The surface covered by the binder was built mostly from strands and loops: a patch of isoleucines and a tryptophan, bordered by an aspartate-rich loop and the start of the chain. It belonged to a DUF4258 domain-containing protein from a Syntrophomonadaceae bacterium, and the sequence may represent just one domain.

Target: MDIVVSQHAIKRYRKRTFSFDQSDQEVEALLANVVQKGQILSRRPGDVWELKYRDSYVVVDIDIDSDKVTVITFLGDQVYRRWAKKKEIMPRYVPRKVAR

Starting antibody Fv: VH: EVKLVESGGGLVKPGGSLKLSCAASGFDIKNKVMSWVRQTADKRLEWVASIEPSGNIYYSGSVKGRFTISRDIARNILYLQMSSLRSEDTAMYYCARMNEFFKAFSYWGQGTLVTVSA VL: DVVVTQTPLSLPVSLGDQASISCRSSQSLLDSDGLNSLEWYLQKPGQSPKLLIYKASNRKSGVPDRFSGSGSGTDFTLKISRVEAEDLGVYYCFQALGDVFTFGGGTKLEIK

Predicted starting complex, target first:
């Protein structure tokens, strides 16, 4: 399985976990682990899927032909979600068409 | 770009052996779930065997103990060693790549024919 | 082993007709992710099989939208809203729950 982690997902991970001292490679490995070990929560149009592993939630694009998974964004962990709920912030995936 | 080309099929007597090859191009087989699927003359499809990137191997009950799936990662070739062949093993043998996430065969070769006849 | 059973075995149609193919499983195909582990393949004359639908209802890229898959648990359906000549061939359902995979017996879509 070929897993690619977008720069957007890395940025979201740092922002939403408040973890700013990890390298890009460390964050990529954490997010790739959600793909490798996670469960599917829901499907959206355009082969976009929400995954969960433990307390980590991501949105991925799965290309069945290339067998490639792209981590598009990180939705948050339990700490972020509690904080966002208190602020009435609703972190939601904004649907977008997967480029070609 | 992804291509799978099977070879090694032919006529063999019951009890005989035959080794099939599948040359893969456009990807590395070490990173993919690779499988053999066969089709009998009545057009029924039967999964035969799979090998995962980890090296874990799965066989259908009909071939377990008689067939061995293996791979040469350096040459990018998938193999099926068939032994103790029976007439019911007569089929077109396809090499196929399975998507790990959805467990669906997204790429298939053209097939190689194995005929087991006295 | 999980057994999947297709009906009908032969489906004669006229071009432009709707076609419907049933696949029934001996046990639920709902996996731990909440997806149904059932695929549909088409084998056109002289060709190897090709994937049409994965996880019961998801069309593979390039498959026309006249193909639709539905169902859950043990009962699944493939529909073709307007049959075209290129749709002729043998359709197979396939289950991949667990470590042993099985195909349905096939449904031949052919012209009346």
């Amino acid at each position: 399985m070929d897993i690619v982690v977008s720069q957007h997902a890395i940025k979201r991970y740092r922002k939403r976990t408040f973890s700013f001292d990890q390298s890009d490679q460390e964050v990529e490995a954490l997010l790739a682990n959600v793909v490798q070990k996670g469960q599917i929560l829901s499907r959206r149009p355009g082969d976009v899927w929400e995954l969960k592993y433990r307390d980590s939630y991501v949105v991925v694009d799965i290309d069945i032909d290339s067998d490639k998974v792209t981590v598009i964004t990180f939705l948050g962990d339990q700490v972020y979600r509690r904080w966002a709920k208190k602020k009435e912030i609703m972190p939601r995936y904004v649907p977008r068409k997967v480029a070609r | 770009e992804v291509k799978l080309v099977e070879s090694g099929g032919g006529l063999v007597k019951p009890g005989g052996s035959l080794k099939l090859s599948c040359a893969a191009s456009g990807f590395d087989i070490k990173n993919k779930v690779m499988s053999w699927v066969r089709q009998t003359a009545d057009k029924r499809l039967e999964w035969v065997a799979s090998i995962e990137p980890s090296g874990n191997i799965y066989y259908s009950g009909s071939v377990k103990g008689r067939f061995t799936i293996s791979r040469d990662i350096a040459r990018n070739i998938l193999y099926l060693q068939m032994s103790s062949l029976r007439s019911e093993d007569t089929a077109m043998y396809y090499c196929a790549r399975m998507n790990e996430f959805f467990k669906a065969f997204s790429y298939w070769g053209q097939g190689t024919l194995v005929t087991v006849s006295a | 082993d999980v057994v999947v059973t297709q009906t009908p075995l032969s489906l004669p149609v006229s071009l432009g007709d709707q076609a419907s193919i049933s696949c029934r499983s001996s046990q639920s195909l709902l996996d731990s992710d909440g997806l149904n582990s059932l695929e549909w393949y088409l084998q056109k004359p002289g060709q190897s099989p090709k994937l049409l639908i994965y996880k019961a209802s998801n069309r593979k890229s390039g498959v026309p939208d006249r193909f639709s898959g539905s169902g859950s648990g043990t009962d699944f359906t493939l529909k073709i809203s307007r049959v075209e000549a290129e749709d002729l061939g043998v359709y197979y359902c396939f289950q991949a729950l667990g470590d042993v995979f099985t195909f349905g017996g096939g449904t031949k879509l052919e012209i009346k």

All structures here came from modelling, and effects on binding were predicted by scoring those models, with nothing measured. Numbering runs sequentially along each chain; H: and L: mark the binder's heavy and light chains, and unprefixed residues are the target's.

At the outset, CDR-H3 lay against Met1, Ile40, Trp49, Ile62 and Ile64, while the light chain reached Ile40, Arg43, Trp49 and Ile64. Both chains made polar contacts with the loop carrying Asp65 and Asp67. Each variant was compared with the baseline, the best design up to that point.

With H:Phe101Glu, predicted affinity fell. This CDR-H3 phenylalanine had rested against Met1, Ile40 and Ile62, and the glutamate variant could not be placed reliably on the target. A carboxylate probably made a poor substitute among these nonpolar side chains, where it would shed water without finding a partner.

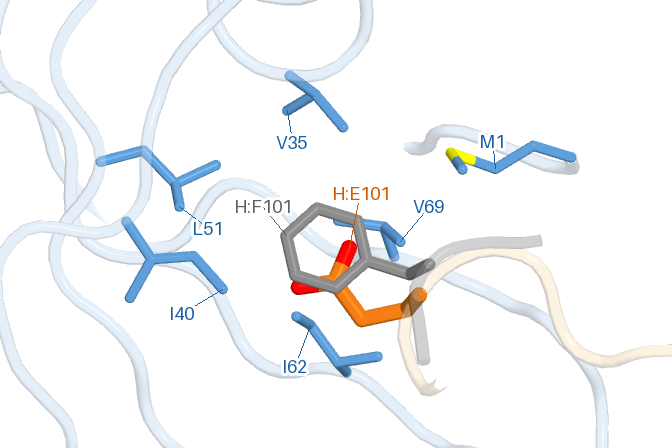
H:Phe101Glu laid onto the earlier design's pose near Met1, Ile40 and Ile62, with the old side chain gray, the new one orange and target residues blue. In every panel, a dashed line is a polar contact in that particular model; the text counts only contacts that most of the models share.

H:Asn99Lys ranked worse. The asparagine, also in CDR-H3, had touched Ile64 and Asp67 and hydrogen-bonded to the latter. Lysine might seem a natural partner for an aspartate, but no dependable pose emerged, perhaps because it was too long for the space.

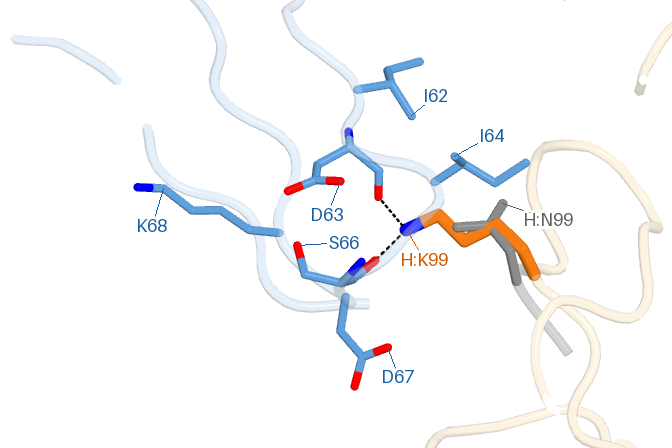
H:Asn99Lys beside Ile64, Asp67 and their neighbours.

L:Lys60Asp was predicted to impair binding. In CDR-L2, the lysine had formed a salt bridge with Asp65. The variant's pose was uncertain, but reversing the charge would plausibly have turned that attraction into repulsion.

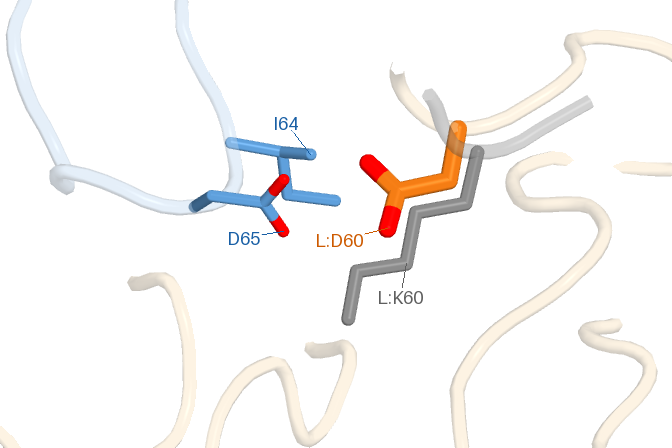
L:Lys60Asp with Ile64 and Asp65.

H:Asn99Ile left predicted affinity about level. Isoleucine kept the contact with Ile64 but gave up the hydrogen bond to Asp67. Meanwhile, H:Lys32 gained a bond to the Asp67 backbone and L:Lys60 met Ile64, which may have offset the loss. The starting design remained the baseline.

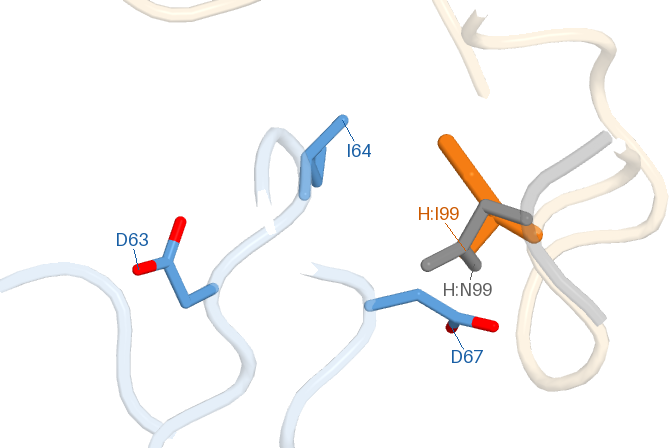
H:Asn99Ile with Asp63, Ile64 and Asp67.

H:Lys32Arg was predicted to boost binding. The CDR-H1 lysine had paired with Asp67; arginine still lay against that residue, but formed a salt bridge with Asp2 and a hydrogen bond to the Ser66 backbone. The backbone of H:Glu100 also bonded to Asp67, although H:Phe101 lost touch with Met1. Arginine's broad, charged tip likely helped it span the acidic groups here, and the edit was carried forward.

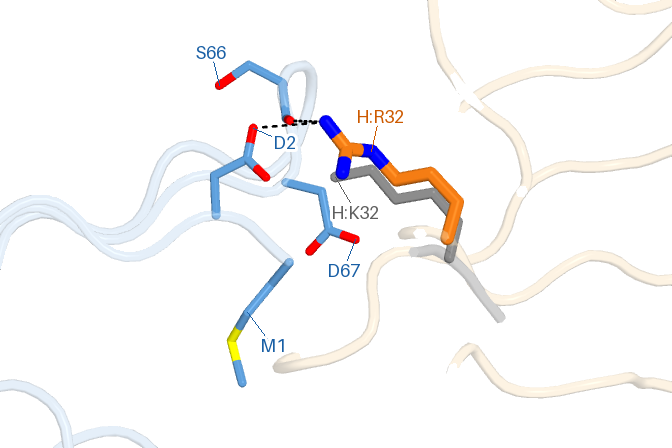
H:Lys32Arg among Met1, Asp2, Ser66 and Asp67.

The modelled interaction got weaker with H:Glu100Leu. This CDR-H3 glutamate had leaned on Met1 and hydrogen-bonded to its backbone. Leucine removed a negative charge close to Asp67, yet produced no trustworthy pose, suggesting that the polar hold on Met1 outweighed that repulsion.

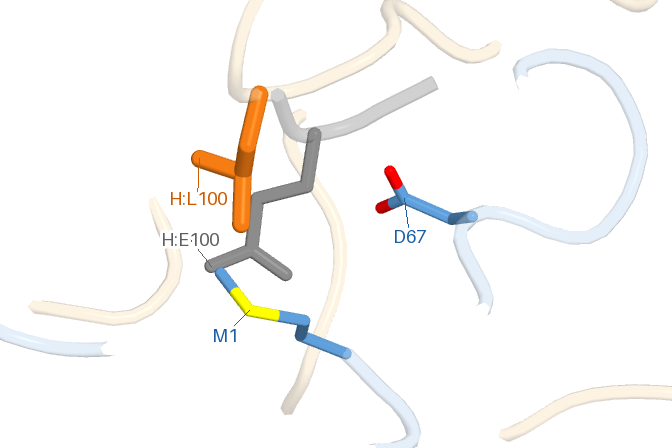
H:Glu100Leu near Met1 and Asp67.

L:Tyr54Leu ranked about the same. At this framework position, leucine touched Ile64 just as tyrosine had. Around it, L:Asp33 let go of Ile40, while L:Asn58 reached Trp49, L:Lys60 reached Ile64 and H:Phe101 returned to Met1. These shifts seemed to cancel, and tyrosine stayed.

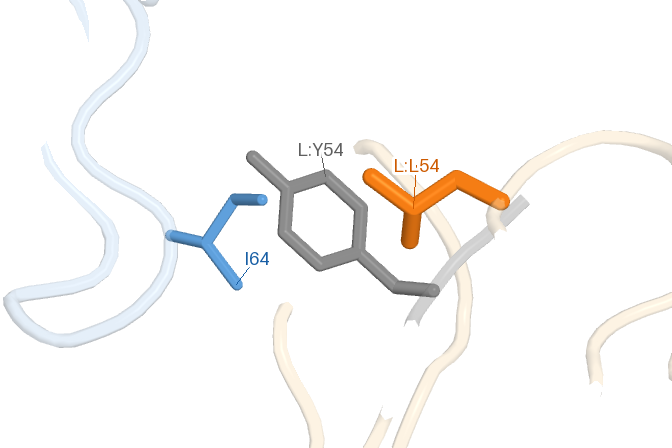
L:Tyr54Leu next to Ile64.

H:Arg32Tyr was predicted to diminish binding. Arginine had engaged Asp2, Ser66 and Asp67, whereas the tyrosine variant did not settle into a convincing pose. A neutral, rigid ring presumably could not replace a flexible cation between aspartates.

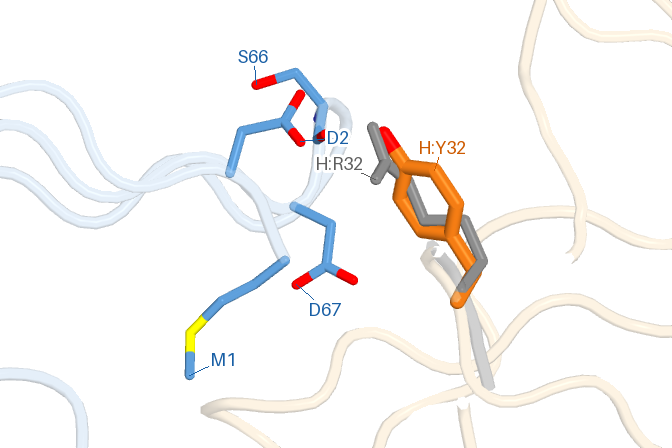
H:Arg32Tyr laid onto the earlier design's pose, with Met1, Asp2, Ser66 and Asp67.

With L:Lys60His, predicted affinity rose. The salt bridge to Asp65 became a hydrogen bond, and the histidine ring also lay against Ile64. Framework residue L:Leu51 joined it there, and H:Arg32 switched its backbone bond from Ser66 to Asp67. Histidine apparently suited a spot with both a polar and a nonpolar neighbour, and it entered the baseline.

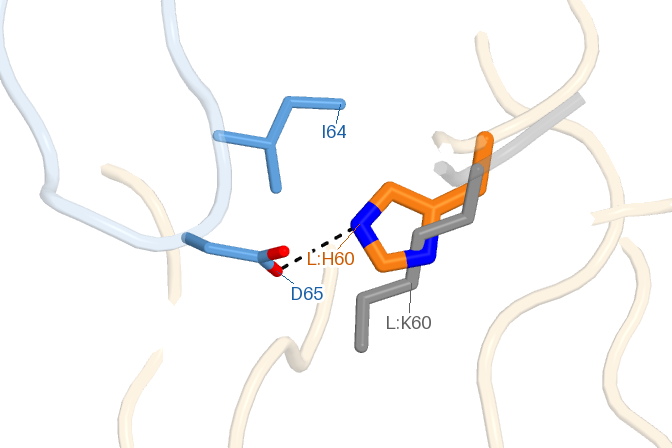
L:Lys60His with Ile64 and Asp65.

H:Asn99Ser ranked worse. In this baseline, asparagine hydrogen-bonded to both Asp67 and the Ile64 backbone, while serine merely touched Ile64. H:Arg32 also lost its salt bridge and backbone bond to Asp67, and L:Leu51 left Ile64. Since isoleucine had been tolerated earlier, serine may have been too short to offer either asparagine's bonds or isoleucine's bulk.

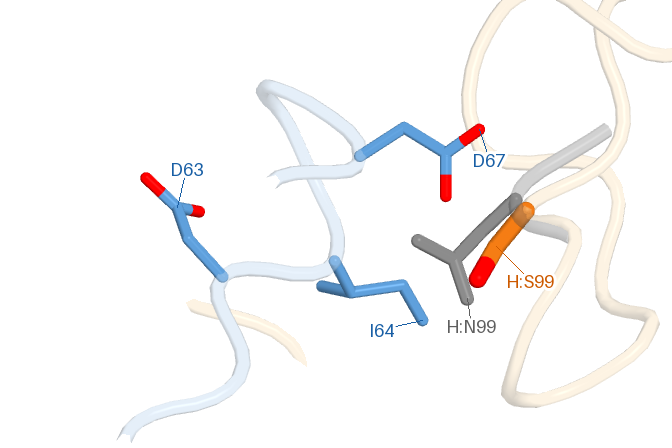
H:Asn99Ser with Asp63, Ile64 and Asp67.

L:Leu35Ile was predicted to impair binding. The CDR-L1 leucine only grazed Ile40 and Trp49, and isoleucine made no consistent contact with the target. H:Arg32 also moved its backbone bond back to Ser66. Branching nearer the backbone may have mattered, but such faint contacts did not clearly explain the result.

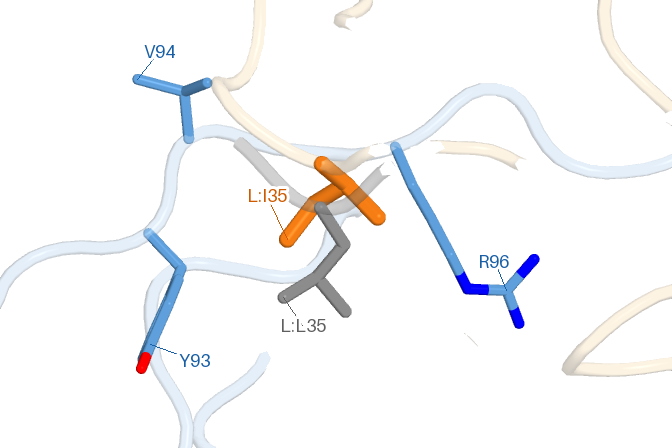
L:Leu35Ile, with the old binder laid onto the new pose and target residues Tyr93, Val94 and Arg96 drawn.

L:Leu30Val made essentially no difference to predicted binding. Neither side chain at this CDR-L1 position engaged the target steadily, so shortening it probably had little to disturb. The baseline kept leucine.

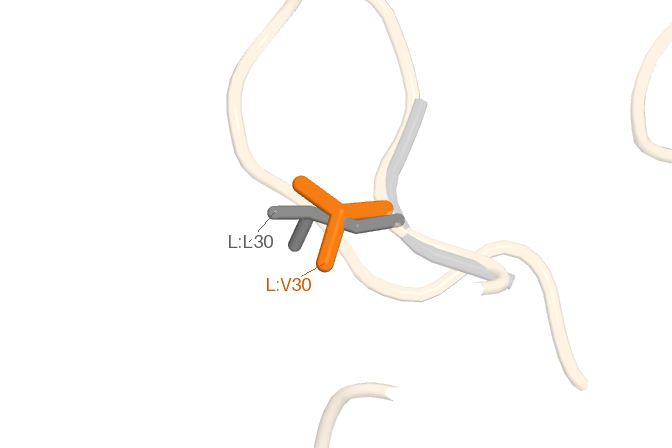
L:Leu30Val, with no target residue close enough to be drawn.

L:His60Pro weakened the modelled interaction. Proline only brushed Ile64 and, having no hydrogen-bond donor, could not keep histidine's bond to Asp65. H:Arg32 again traded the Asp67 backbone for that of Ser66. Together with the aspartate result, this suggested that the position needed a donor for Asp65.

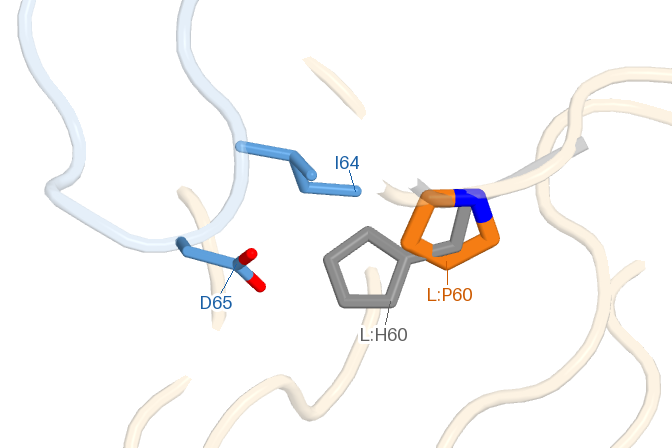
L:His60Pro with Ile64 and Asp65.

L:Tyr54Leu, now made alongside L:His60, ranked far worse. Leucine still touched Ile64 and L:Leu35 gained contact with Ile40, but L:Leu51 came away from Ile64 and H:Arg32 lost its bond to the Asp67 backbone. These changes hardly accounted for so large a drop. The same edit had been neutral with L:Lys60, so the value of the tyrosine appeared to depend on its neighbours.

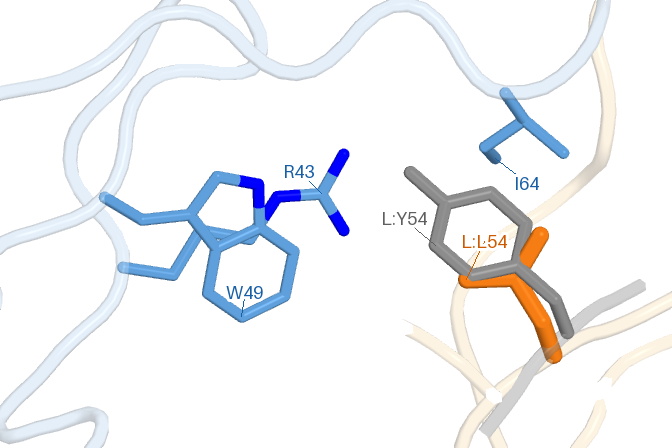
L:Tyr54Leu with Arg43, Trp49 and Ile64.

Predicted affinity fell sharply with H:Asn99Tyr. Asparagine had been bonded to both Ile64 and Asp67, and with tyrosine the models offered no credible placement. As with lysine, the likeliest reading was that a large side chain did not fit against this loop.

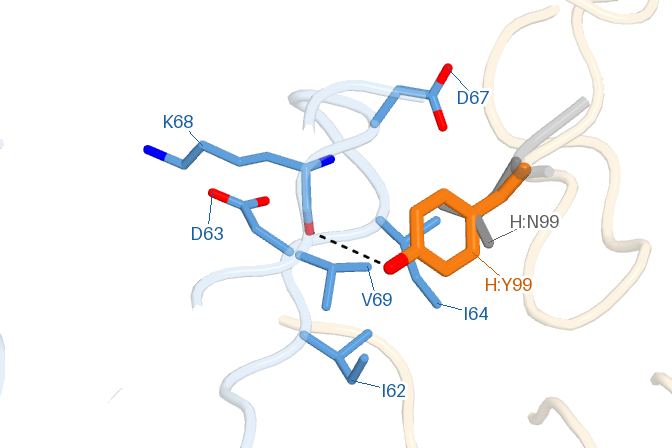
H:Asn99Tyr beside the target stretch from Ile62 to Val69, including Ile64 and Asp67.

H:Ala104Val was predicted to improve binding greatly. The CDR-H3 alanine had made no lasting contact, but valine reached Ile64. In addition, L:Leu35 settled against Ile40 and L:Tyr54 against Trp49. The added methyl groups probably filled a gap and tightened the surrounding nonpolar fit, and this variant became the baseline.

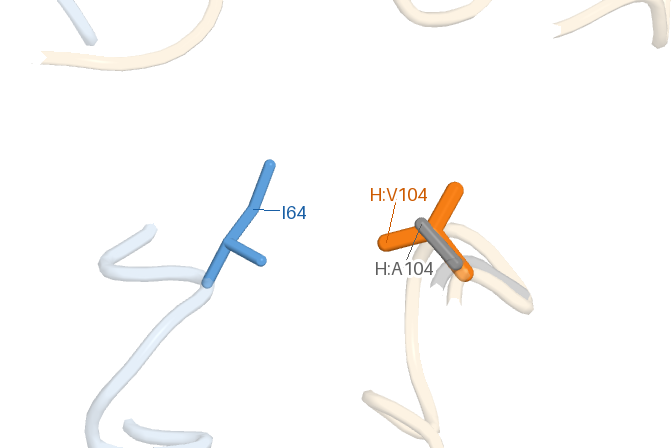
H:Ala104Val next to Ile64.

H:Arg32Asn made the modelled interaction much weaker. Arginine had by now been forming salt bridges with both Asp2 and Asp67, as well as bonding to the Asp67 backbone; asparagine scarcely reached Asp67. H:Tyr107 also lost its bond to the Asp65 backbone, though H:Ser106 picked up Ile64. Reach and positive charge both seemed to count here.

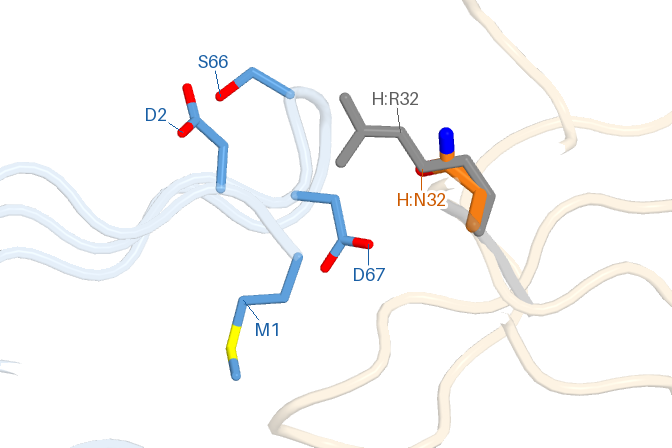
H:Arg32Asn among Met1, Asp2, Ser66 and Asp67.

H:Phe102Tyr ranked worse. The CDR-H3 ring kept its contacts with Trp49, Ile62 and Ile64, and tyrosine added hydrogen bonds to Asp47 and Trp49. Despite further gains around those two residues, H:Phe101 lost Met1 and Leu51, and H:Val104 lost Ile64. Accommodating the hydroxyl may have shifted the loop, costing more in nonpolar fit than the new bonds repaid.

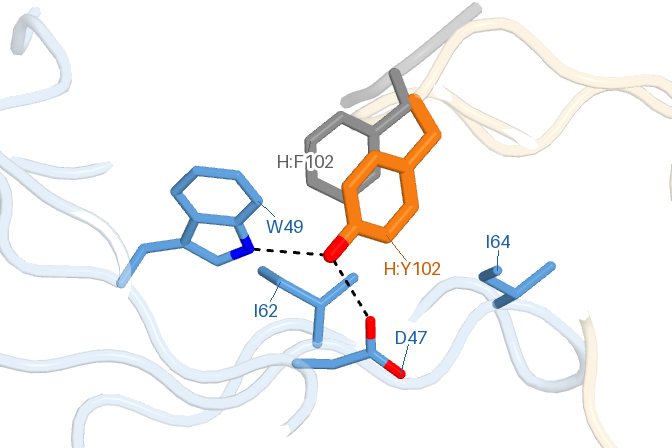
H:Phe102Tyr with Asp47, Trp49, Ile62 and Ile64.

The best design overall therefore carried H:Lys32Arg + L:Lys60His + H:Ala104Val. It ranked far better than the start, and its interface was predicted with confidence.

Final sequence: VH: EVKLVESGGGLVKPGGSLKLSCAASGFDIKNRVMSWVRQTADKRLEWVASIEPSGNIYYSGSVKGRFTISRDIARNILYLQMSSLRSEDTAMYYCARMNEFFKVFSYWGQGTLVTVSA VL: DVVVTQTPLSLPVSLGDQASISCRSSQSLLDSDGLNSLEWYLQKPGQSPKLLIYKASNRHSGVPDRFSGSGSGTDFTLKISRVEAEDLGVYYCFQALGDVFTFGGGTKLEIK

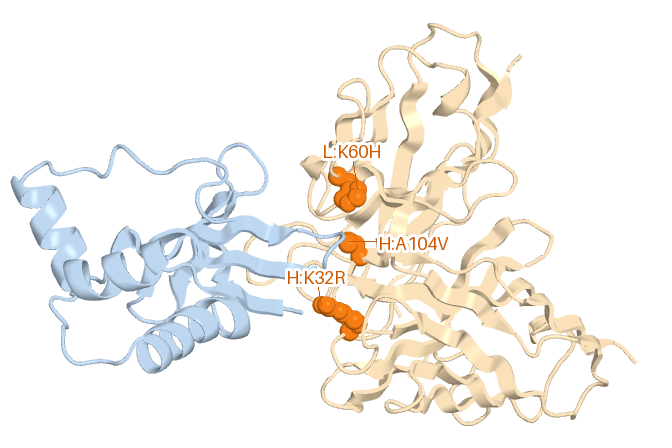
The whole final complex, with the target pale blue, the binder pale orange and the side chains that differ from the start as orange spheres.

Taken together, the predictions favored close nonpolar coverage of the target's central patch. H:Phe101 covered Met1, Val35, Ile40, Leu51 and Ile62, and H:Phe102 covered Trp49, Ile62 and Ile64. Ile64 was further enclosed by the small, branched H:Val104 and by L:Leu51, L:Tyr54 and L:His60, while L:Leu35 lay against Ile40.

Along the acidic border, they favored a long cation at H:32, arginine above lysine, to span Asp2 and Asp67. H:99 called for a medium-sized residue, with asparagine bonding to the loop and isoleucine tolerated in the starting design. L:60 did best with histidine, which served both Asp65 and Ile64, and H:Glu100 was worth keeping for its hold on Met1.

They disfavored a carboxylate in the nonpolar patch or facing Asp65, neutral replacements at H:32, very small or large residues at H:99, proline at L:60, isoleucine at L:35, and leucine at L:54 once L:His60 was present. Extra hydrogen bonds, as at H:102, brought no predicted benefit when they came with a looser fit against the nonpolar patch.